The target is Glyoxalase, from Bacteroidota, and the binder is a nanobody; each chain is numbered sequentially as shown.

Target: MNMKVNGILESALYFDDIEEAASFYKNLFDFETLIQNERLIALNIADKQVLLLFKKESSLSPITLPGGGIIPPHDGSGPVHIAFSISSDSYDDWLTRLANHHIETESTVEFNEGRSIYFRDPGNHLVELATPGIWKGLD

Starting nanobody: QVQLQESGGGLVQAGGSLRLSCAVSGILLRIFDVYWYRQAPGKQRELVAIIEGNGSAYYADSAKGRFTISRDNTKNTVYLQMDNLKPEDTAVYYCNAQMMEFEYWGQGTQVTVSS

Predicted structure:
């Protein structure tokens, strides 16, 4: 039997204020909210992945689900890094959109045949928009 | 700010039909199991129907053959079609959405069936 993962399903970021974080990502990327409460807000990423925005220190105890299953504790701090893929032909449009949202571009990088835009979210996490070409063969 | 808004209730004669809607904002309903409950005055809230995220539907004995639960994911809405209504169906009907520890309730819509 060939056992394979199908990809990264979830990425987690931790914030003091998850409503502020969600507003940032939703306004910039037009992501839709999957679920939310005081502990986390989960965002749909291209119907393929989930971005979890956790309130810091809110998951330090196990969570018992209605069916009896247990989610073990976890937490995180920053700043950490996440990247979203974008198309090459939308690169300049993304620079403009960041400026229109008053988000400072901290750096731009060209590597191999790809380009990246770096900026910060409200938790000071490093966010990257990357075109194809940085990771050759992974388009 | 999650909101579940029921509508479609009202007064109907026995044998009639109503279609309840539960319109949802603030979450993506297609990943939730959605329940319809009802509560008549002086009685405990009781389950009427369930539609799971996978589309499977289940009905309480009192609803089988008369009620149909369905969902329209493009409108982020769940429906309860109620046919052949009886006076004992009179109640406030509530929608409820659940996924893991996340649970949301609507405010309810009144259904009154006169003989």
């Amino acid at each position: 039997m060939n056992m394979k993962v199908n990809g990264i399903l979830e990425s987690a970021l931790y914030f003091d204020d998850i409503e502020e974080a969600a507003s940032f990502y939703k306004n910039l990327f037009d992501f839709e909210t999957l679920i939310q409460n005081e502990r986390l807000i989960a965002l749909n990423i291209a119907d393929k992945q989930v971005l979890l925005l956790f309130k810091k220190e809110s998951s330090l105890s196990p969570i018992t689900l209605p069916g009896g299953g247990i989610i073990p504790p976890h937490d995180g701090s920053g700043p950490v890094h996440i990247a979203f893929s974008i198309s090459s032909d939308s690169y300049d449009d993304w620079l403009t959109r960041l400026a229109n949202h008053h988000i400072e571009t901290e750096s731009t990088v060209e590597f191999n045949e790809g380009r990246s835009i770096y900026f910060r979210d409200p938790g000071n996490h490093l966010v990257e928009l990357a075109t194809p070409g940085i990771w050759k063969g992974l388009d | 700010q999650v909101q579940l808004q029921e509508s479609g209730g009202g007064l109907v004669q026995a044998g009639g039909s109503l279609r309840l809607s539960c319109a949802v904002s603030g979450i993506l309903l297609r990943i939730f199991d959605v329940y319809w409950y009802r509560q008549a005055p002086g009685k405990q809230r009781e389950l009427v129907a369930i539609i799971e995220g996978n589309g499977s539907a289940y009905y309480a004995d009192s609803a089988k053959g008369r009620f149909t639960i369905s969902r329209d994911n493009t409108k982020n809405t769940v429906y309860l079609q109620m046919d052949n209504l009886k006076p004992e169906d009179t109640a406030v009907y509530y929608c409820n959405a659940q996924m893991m520890e996340f649970e949301y309730w609507g405010q309810g819509t009144q259904v009154t069936v006169s003989s």

Every structure and effect described here is a computed expectation from a structure prediction model, not a measurement, and real binding may differ.

What happens if the starting nanobody takes D33N + M99F? D33, in CDR1, has no steady contact with the target, while M99, in CDR3, packs against the target's I35. The pair is favored by the calculation, so both substitutions carry forward. F99 still packs on I35, and N33 still touches nothing steadily. An aromatic ring is plausibly at home against a greasy isoleucine, but the two changes are not separated.

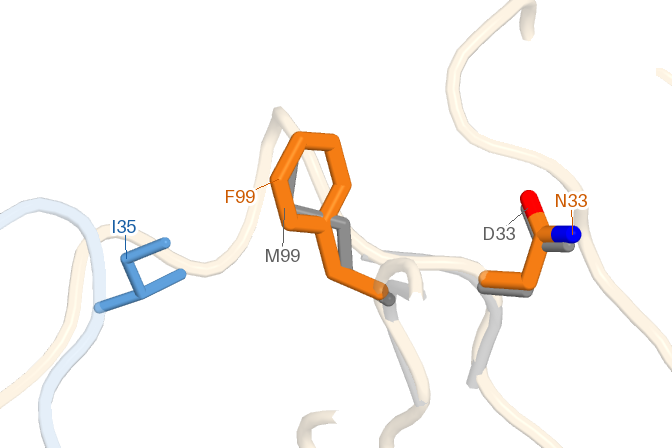
Close-up of M99F and D33N with target residue I35; the old side chains are gray, the new ones orange and the target blue. These views use one predicted model apiece and draw its polar contacts as dashes; the discussion ignores those that don't recur across predictions.

Can the incumbent absorb L28V + F32N + E103N? In CDR1, L28 packs on the target's L34 and its backbone hydrogen-bonds with the backbone of T33 and L34, while F32 packs on I35. E103, in CDR3, has no steady contact. The trio is predicted to bind more tightly and becomes the new incumbent. V28 keeps the backbone bonds and packs on E32 and L34; N32 only grazes L34 and I35. Elsewhere, the binder's R30 gains a salt bridge with the target's E32, an attraction of opposite charges that may outweigh the packing lost at position 32.

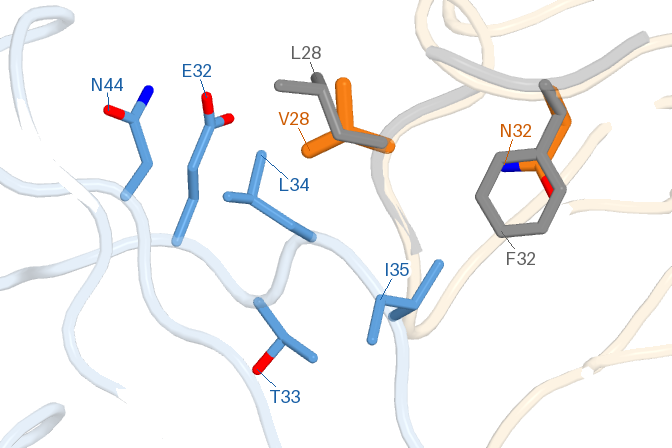
Close-up of L28V and F32N with target residues E32, T33, L34, I35 and N44.

Next, a single substitution: G26→K. G26 sits in CDR1, where its backbone hydrogen-bonds to the target's Q36. Would a long, positively charged side chain help here, with the target's acidic E32 nearby? A large predicted loss follows, and the incumbent stays. The model no longer settles on a reliable placement, so there are no new contacts to read. Perhaps the spot has no tolerance for a bulky side chain.

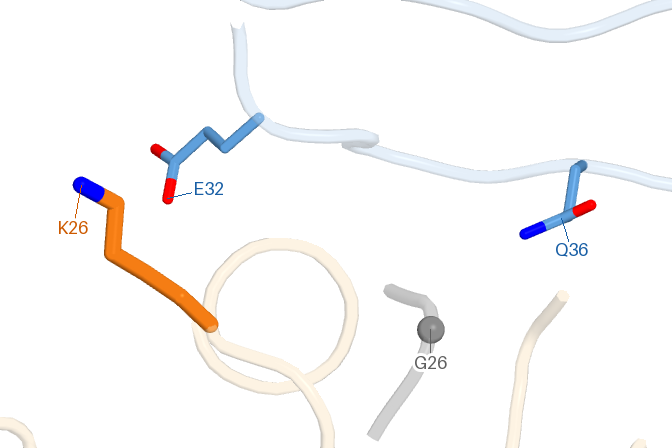
Close-up of G26K, laid onto the earlier design's pose, with target residues E32 and Q36.

How about G26R + F102W? The glycine makes the same backbone bond to Q36, and F102, in CDR3, packs on the target's I35, Q36, N37 and L40. Tryptophan keeps an aromatic ring but enlarges it. The combination is strongly disfavored by the calculation, and the incumbent is retained. Again no dependable pose emerges. The arginine may be enough to explain this, since it resembles the lysine just tried, so tryptophan's own effect stays unknown.

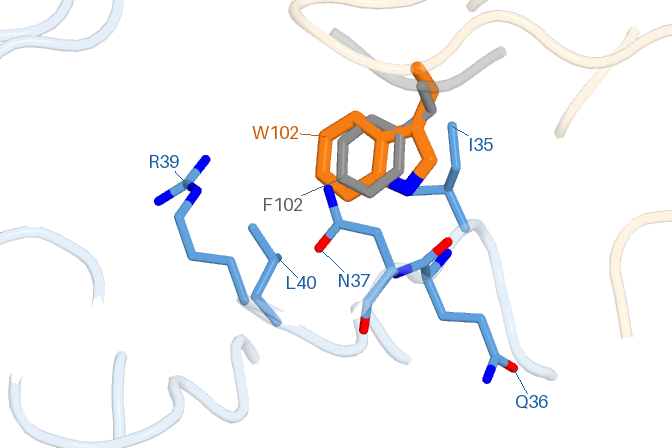
Close-up of F102W with target residues I35, Q36, N37, R39 and L40.

Now leave the glycine alone and change three CDR3 residues: E101I + F102A + Y104S. E101 forms a salt bridge with the target's R39, F102 packs on I35, Q36, N37 and L40, and the side chain of Y104 hydrogen-bonds to the backbone of Q36. This version is expected to be a far weaker binder, and nothing carries forward. The predicted docking falls apart. The trio removes a charge and two aromatic rings at once, which probably strips away much of the loop's grip, though no single change can be blamed.

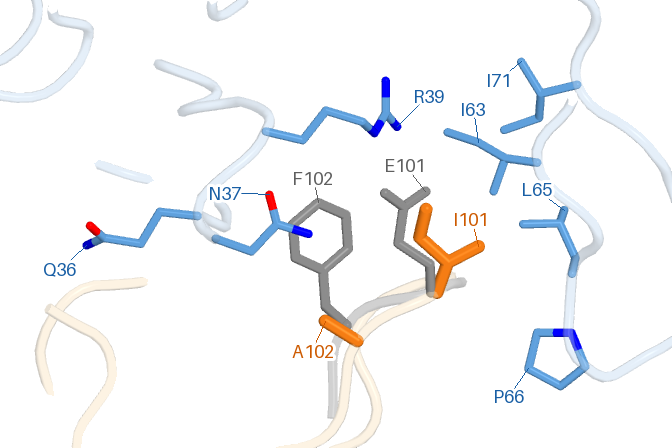
Close-up of E101I and F102A, laid onto the earlier design's pose, with target residues Q36, N37, R39, I63, L65, P66 and I71.

Would gentler polarity at 101 fare differently, in G26L + E101N + Y104K? The incumbent's residues offer a backbone bond to Q36, a salt bridge to R39 and a side-chain bond to the backbone of Q36, respectively. The trial is predicted to diminish binding severely, so the incumbent stands. No trustworthy arrangement remains to inspect. Asparagine carries no charge to pair with R39, which may contribute, but the other two substitutions cloud the picture.

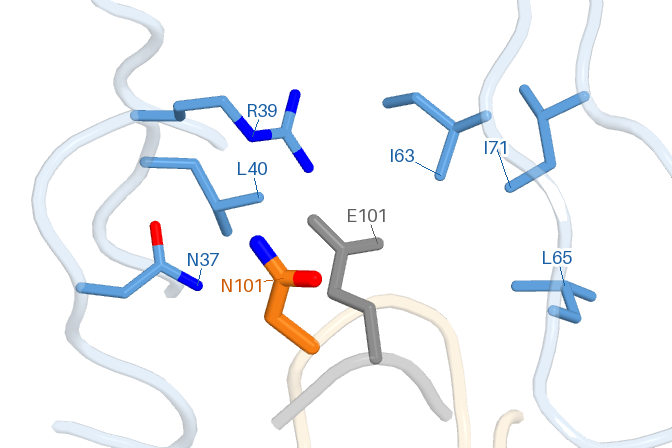
Close-up of E101N with target residues N37, R39, L40, I63, L65 and I71.

What if the glycine gains only a single methyl group, as in G26→A? Its one listed contact is the backbone hydrogen bond to Q36. Even this smallest of additions brings a large predicted loss, and the incumbent is unchanged. The model cannot place the binder with confidence. Glycine alone has no side chain, so this position may tolerate none at all.

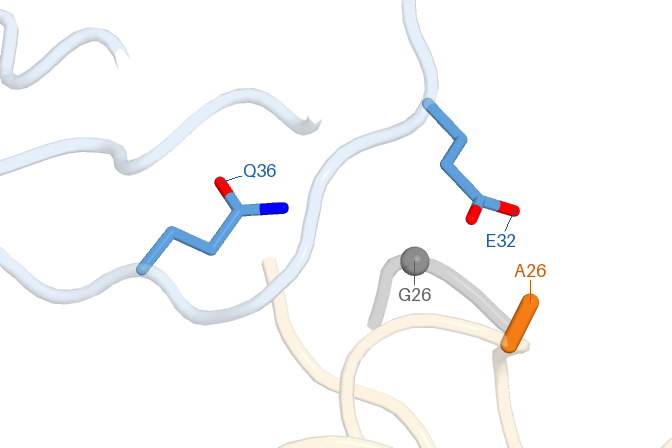
Close-up of G26A, laid onto the earlier design's pose, with target residues E32 and Q36.

Consider V28N + F102T. V28 packs on the target's E32 and L34 and shares backbone hydrogen bonds with T33 and L34; F102 covers I35, Q36, N37 and L40. Both replacements are more polar. Together they are expected to make a much weaker binder, and neither is kept. The pose is lost, perhaps because greasy surface disappears at two contact points, though their shares cannot be told apart.

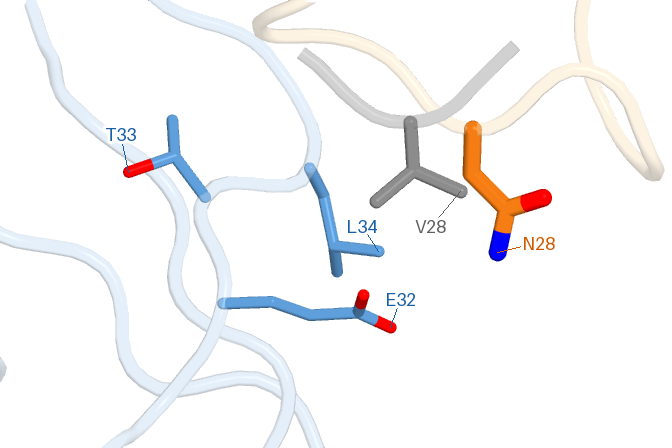
Close-up of V28N, laid onto the earlier design's pose, with target residues E32, T33 and L34.

Does position 99 need phenylalanine, or will another ring do? The substitution is F99→H, at a residue that packs on I35. Histidine is predicted to bind more weakly, a plain loss rather than a collapse, and F99 remains. H99 still packs on I35. Its ring is more polar than phenylalanine's, which may make it a poorer partner for isoleucine.

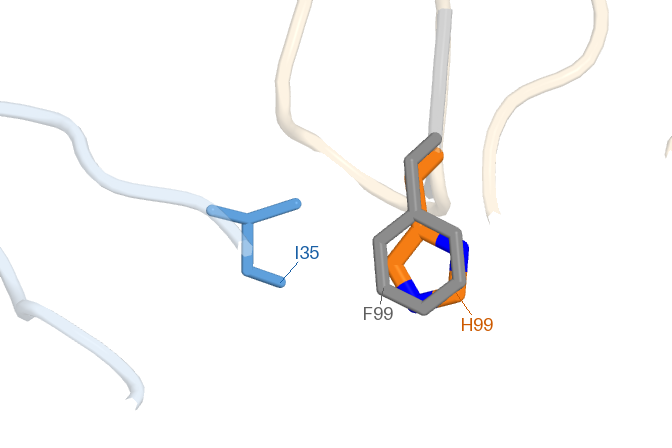
Close-up of F99H with target residue I35.

Can a residue that touches nothing matter? A57, in CDR2, has no steady target contact, and the substitution is A57→I. It is favored by the calculation, and I57 joins the incumbent. The new side chain makes no steady target contact either, so the contacts leave this gain unexplained.

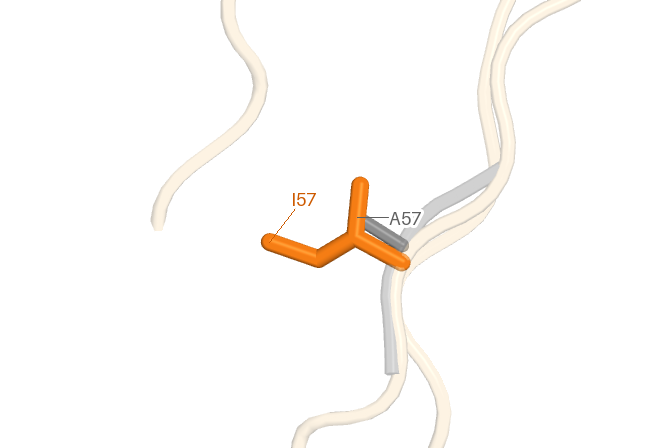
Close-up of A57I, where no target residue is close enough to be drawn.

What of N32F + M100R + N103D? N32 barely reaches I35, M100 in CDR3 packs on the target's L65, and N103 touches nothing steadily. The first substitution restores the starting phenylalanine. A large predicted loss results, and the incumbent holds. F32 does pack on I35 again, but R100 makes only faint contact with E10, L65 and P66. Trading a greasy side chain for a charged one beside L65 may be costly, yet the three changes remain entangled.

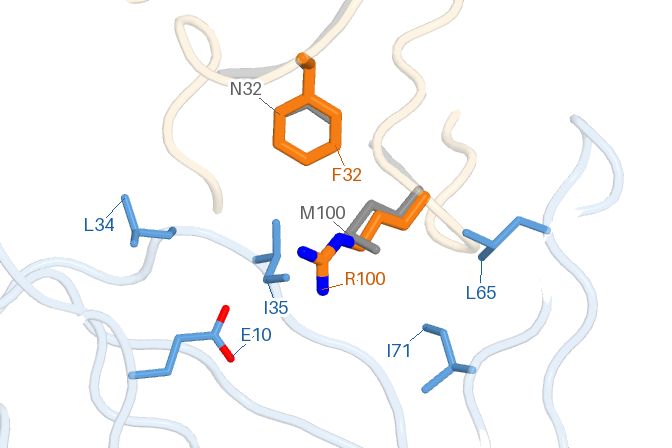
Close-up of M100R and N32F with target residues E10, L34, I35, L65 and I71.

Try V28L + I31T, both in CDR1. V28 packs on E32 and L34 and has its backbone bonds to T33 and L34; I31 packs on L34 and I35. The pair is heavily disfavored by the calculation, and neither substitution is adopted. No reliable pose survives. Leucine already served at 28 in the starting design, so suspicion leans toward threonine, which is smaller and more polar than isoleucine, but this is not isolated.

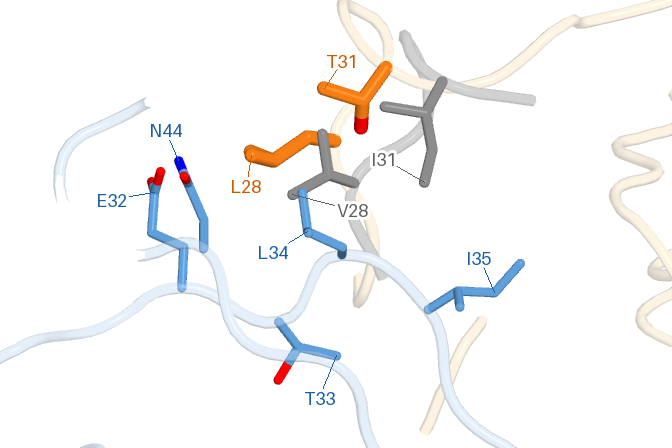
Close-up of V28L and I31T with target residues E32, T33, L34, I35 and N44.

Could a greasy residue at 32 make up for a polar one at 102? The trial is N32M + F102Q. N32 only brushes I35, whereas F102 packs on I35, Q36, N37 and L40. The design is predicted to bind far more weakly, leaving the incumbent in place. The placement becomes unreliable. Glutamine has no aromatic ring to offer that patch, a possible reason, though M32 may also play a part.

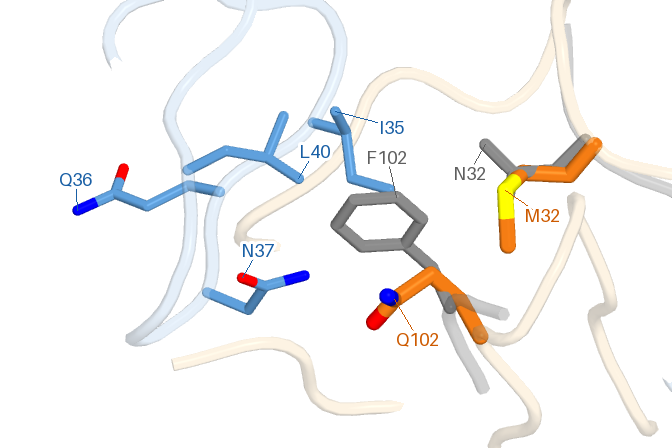
Close-up of F102Q and N32M with target residues I35, Q36, N37 and L40.

Now L29I + E52R + N103D: one change in each CDR, none at a residue with steady target contact. Should the outcome be neutral? It is a predicted loss, plain but not drastic, and the incumbent stays. The new residues make no steady contacts either, so the interface does not explain the result.

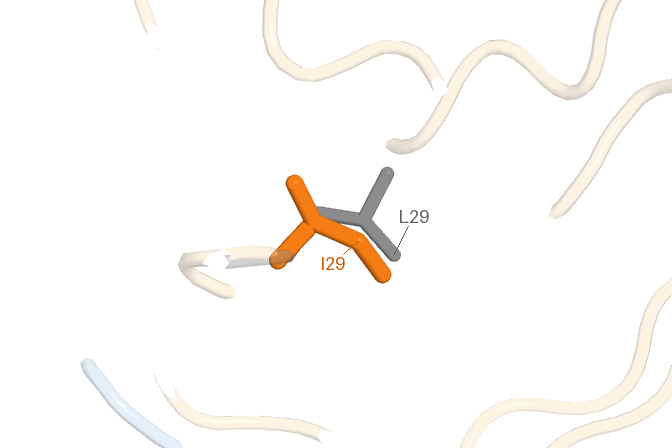
Close-up of L29I, where no target residue is close enough to be drawn.

How much does CDR3 depend on its rings and its hydroxyl? F102L + Y104F tests both. F102 packs on I35, Q36, N37 and L40; Y104 packs on I35, and its side chain hydrogen-bonds to the backbone of Q36. The calculation points to a much weaker binder, and both original residues stay. The model finds no firm pose. Leucine lacks an aromatic ring and phenylalanine lacks tyrosine's hydroxyl, so either loss could matter.

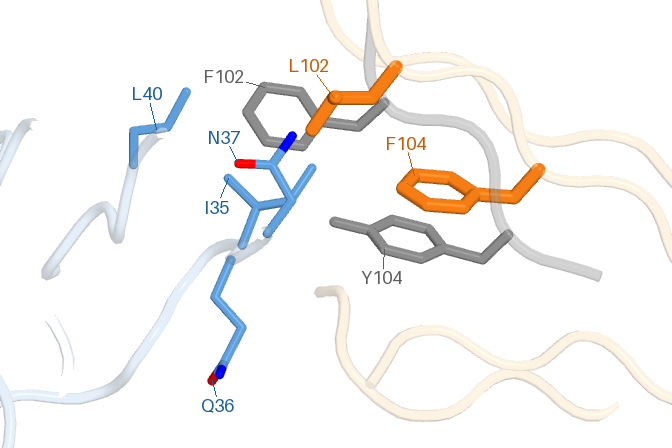
Close-up of F102L and Y104F with target residues I35, Q36, N37 and L40.

And V34L + G53S + Y58N? V34 is in CDR1, G53 and Y58 are in CDR2, and none has a steady target contact. The trio is predicted to boost binding, and all three substitutions are taken up. Still, none of the new residues touches the target steadily, so the contacts give no reason and no single change earns the credit.

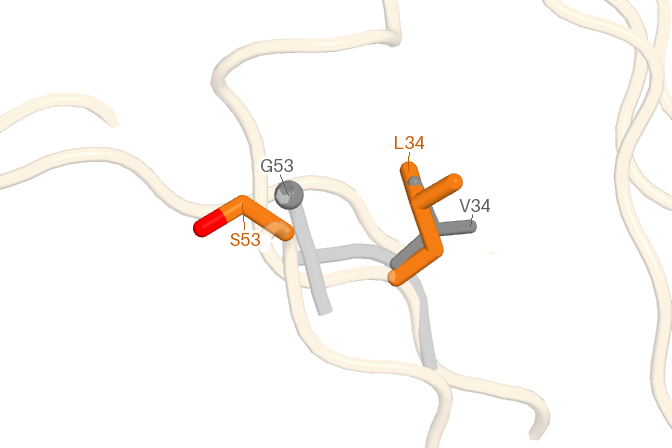
Close-up of V34L and G53S, where no target residue is close enough to be drawn.

That incumbent is the best design overall. It combines D33N + M99F + L28V + F32N + E103N + A57I + V34L + G53S + Y58N, and is expected to be a far stronger binder than the start, with a moderately confident predicted interface.

Best design: QVQLQESGGGLVQAGGSLRLSCAVSGIVLRINNLYWYRQAPGKQRELVAIIESNGSINYADSAKGRFTISRDNTKNTVYLQMDNLKPEDTAVYYCNAQFMEFNYWGQGTQVTVSS

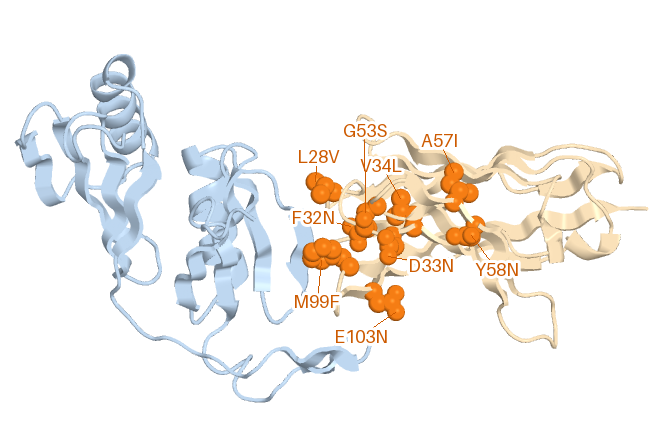
The whole final complex, with the target pale blue, the binder pale orange and the side chains that differ from the start shown as orange spheres.

What does this target want from a binder? The predictions favor a greasy, partly aromatic surface against the strand residues L34 to N37 and L40. F102 covers most of that patch, and all five replacements tried there failed, though always alongside other changes. At 99, phenylalanine is preferred to histidine, a comparison made on its own. I31 and M100 also supply greasy contacts, to L34 and I35 and to L65; their polar or charged replacements did badly, but only in combinations.

Position 26 gives the clearest warning: keep glycine, since alanine and lysine each fail alone. At 28, valine sits in the best design, while asparagine appears only in a failed pair. Charges are best matched: E101 faces the target's R39, and R30 pairs with E32. Y104 offers both a ring and a hydrogen bond to Q36, so it is prudent to keep it, though its role was never isolated. Position 32 needs no large greasy residue, as asparagine serves in the best design. Lastly, residues away from the interface deserve testing too: A57→I helps by itself in the predictions, even though the contacts cannot say why.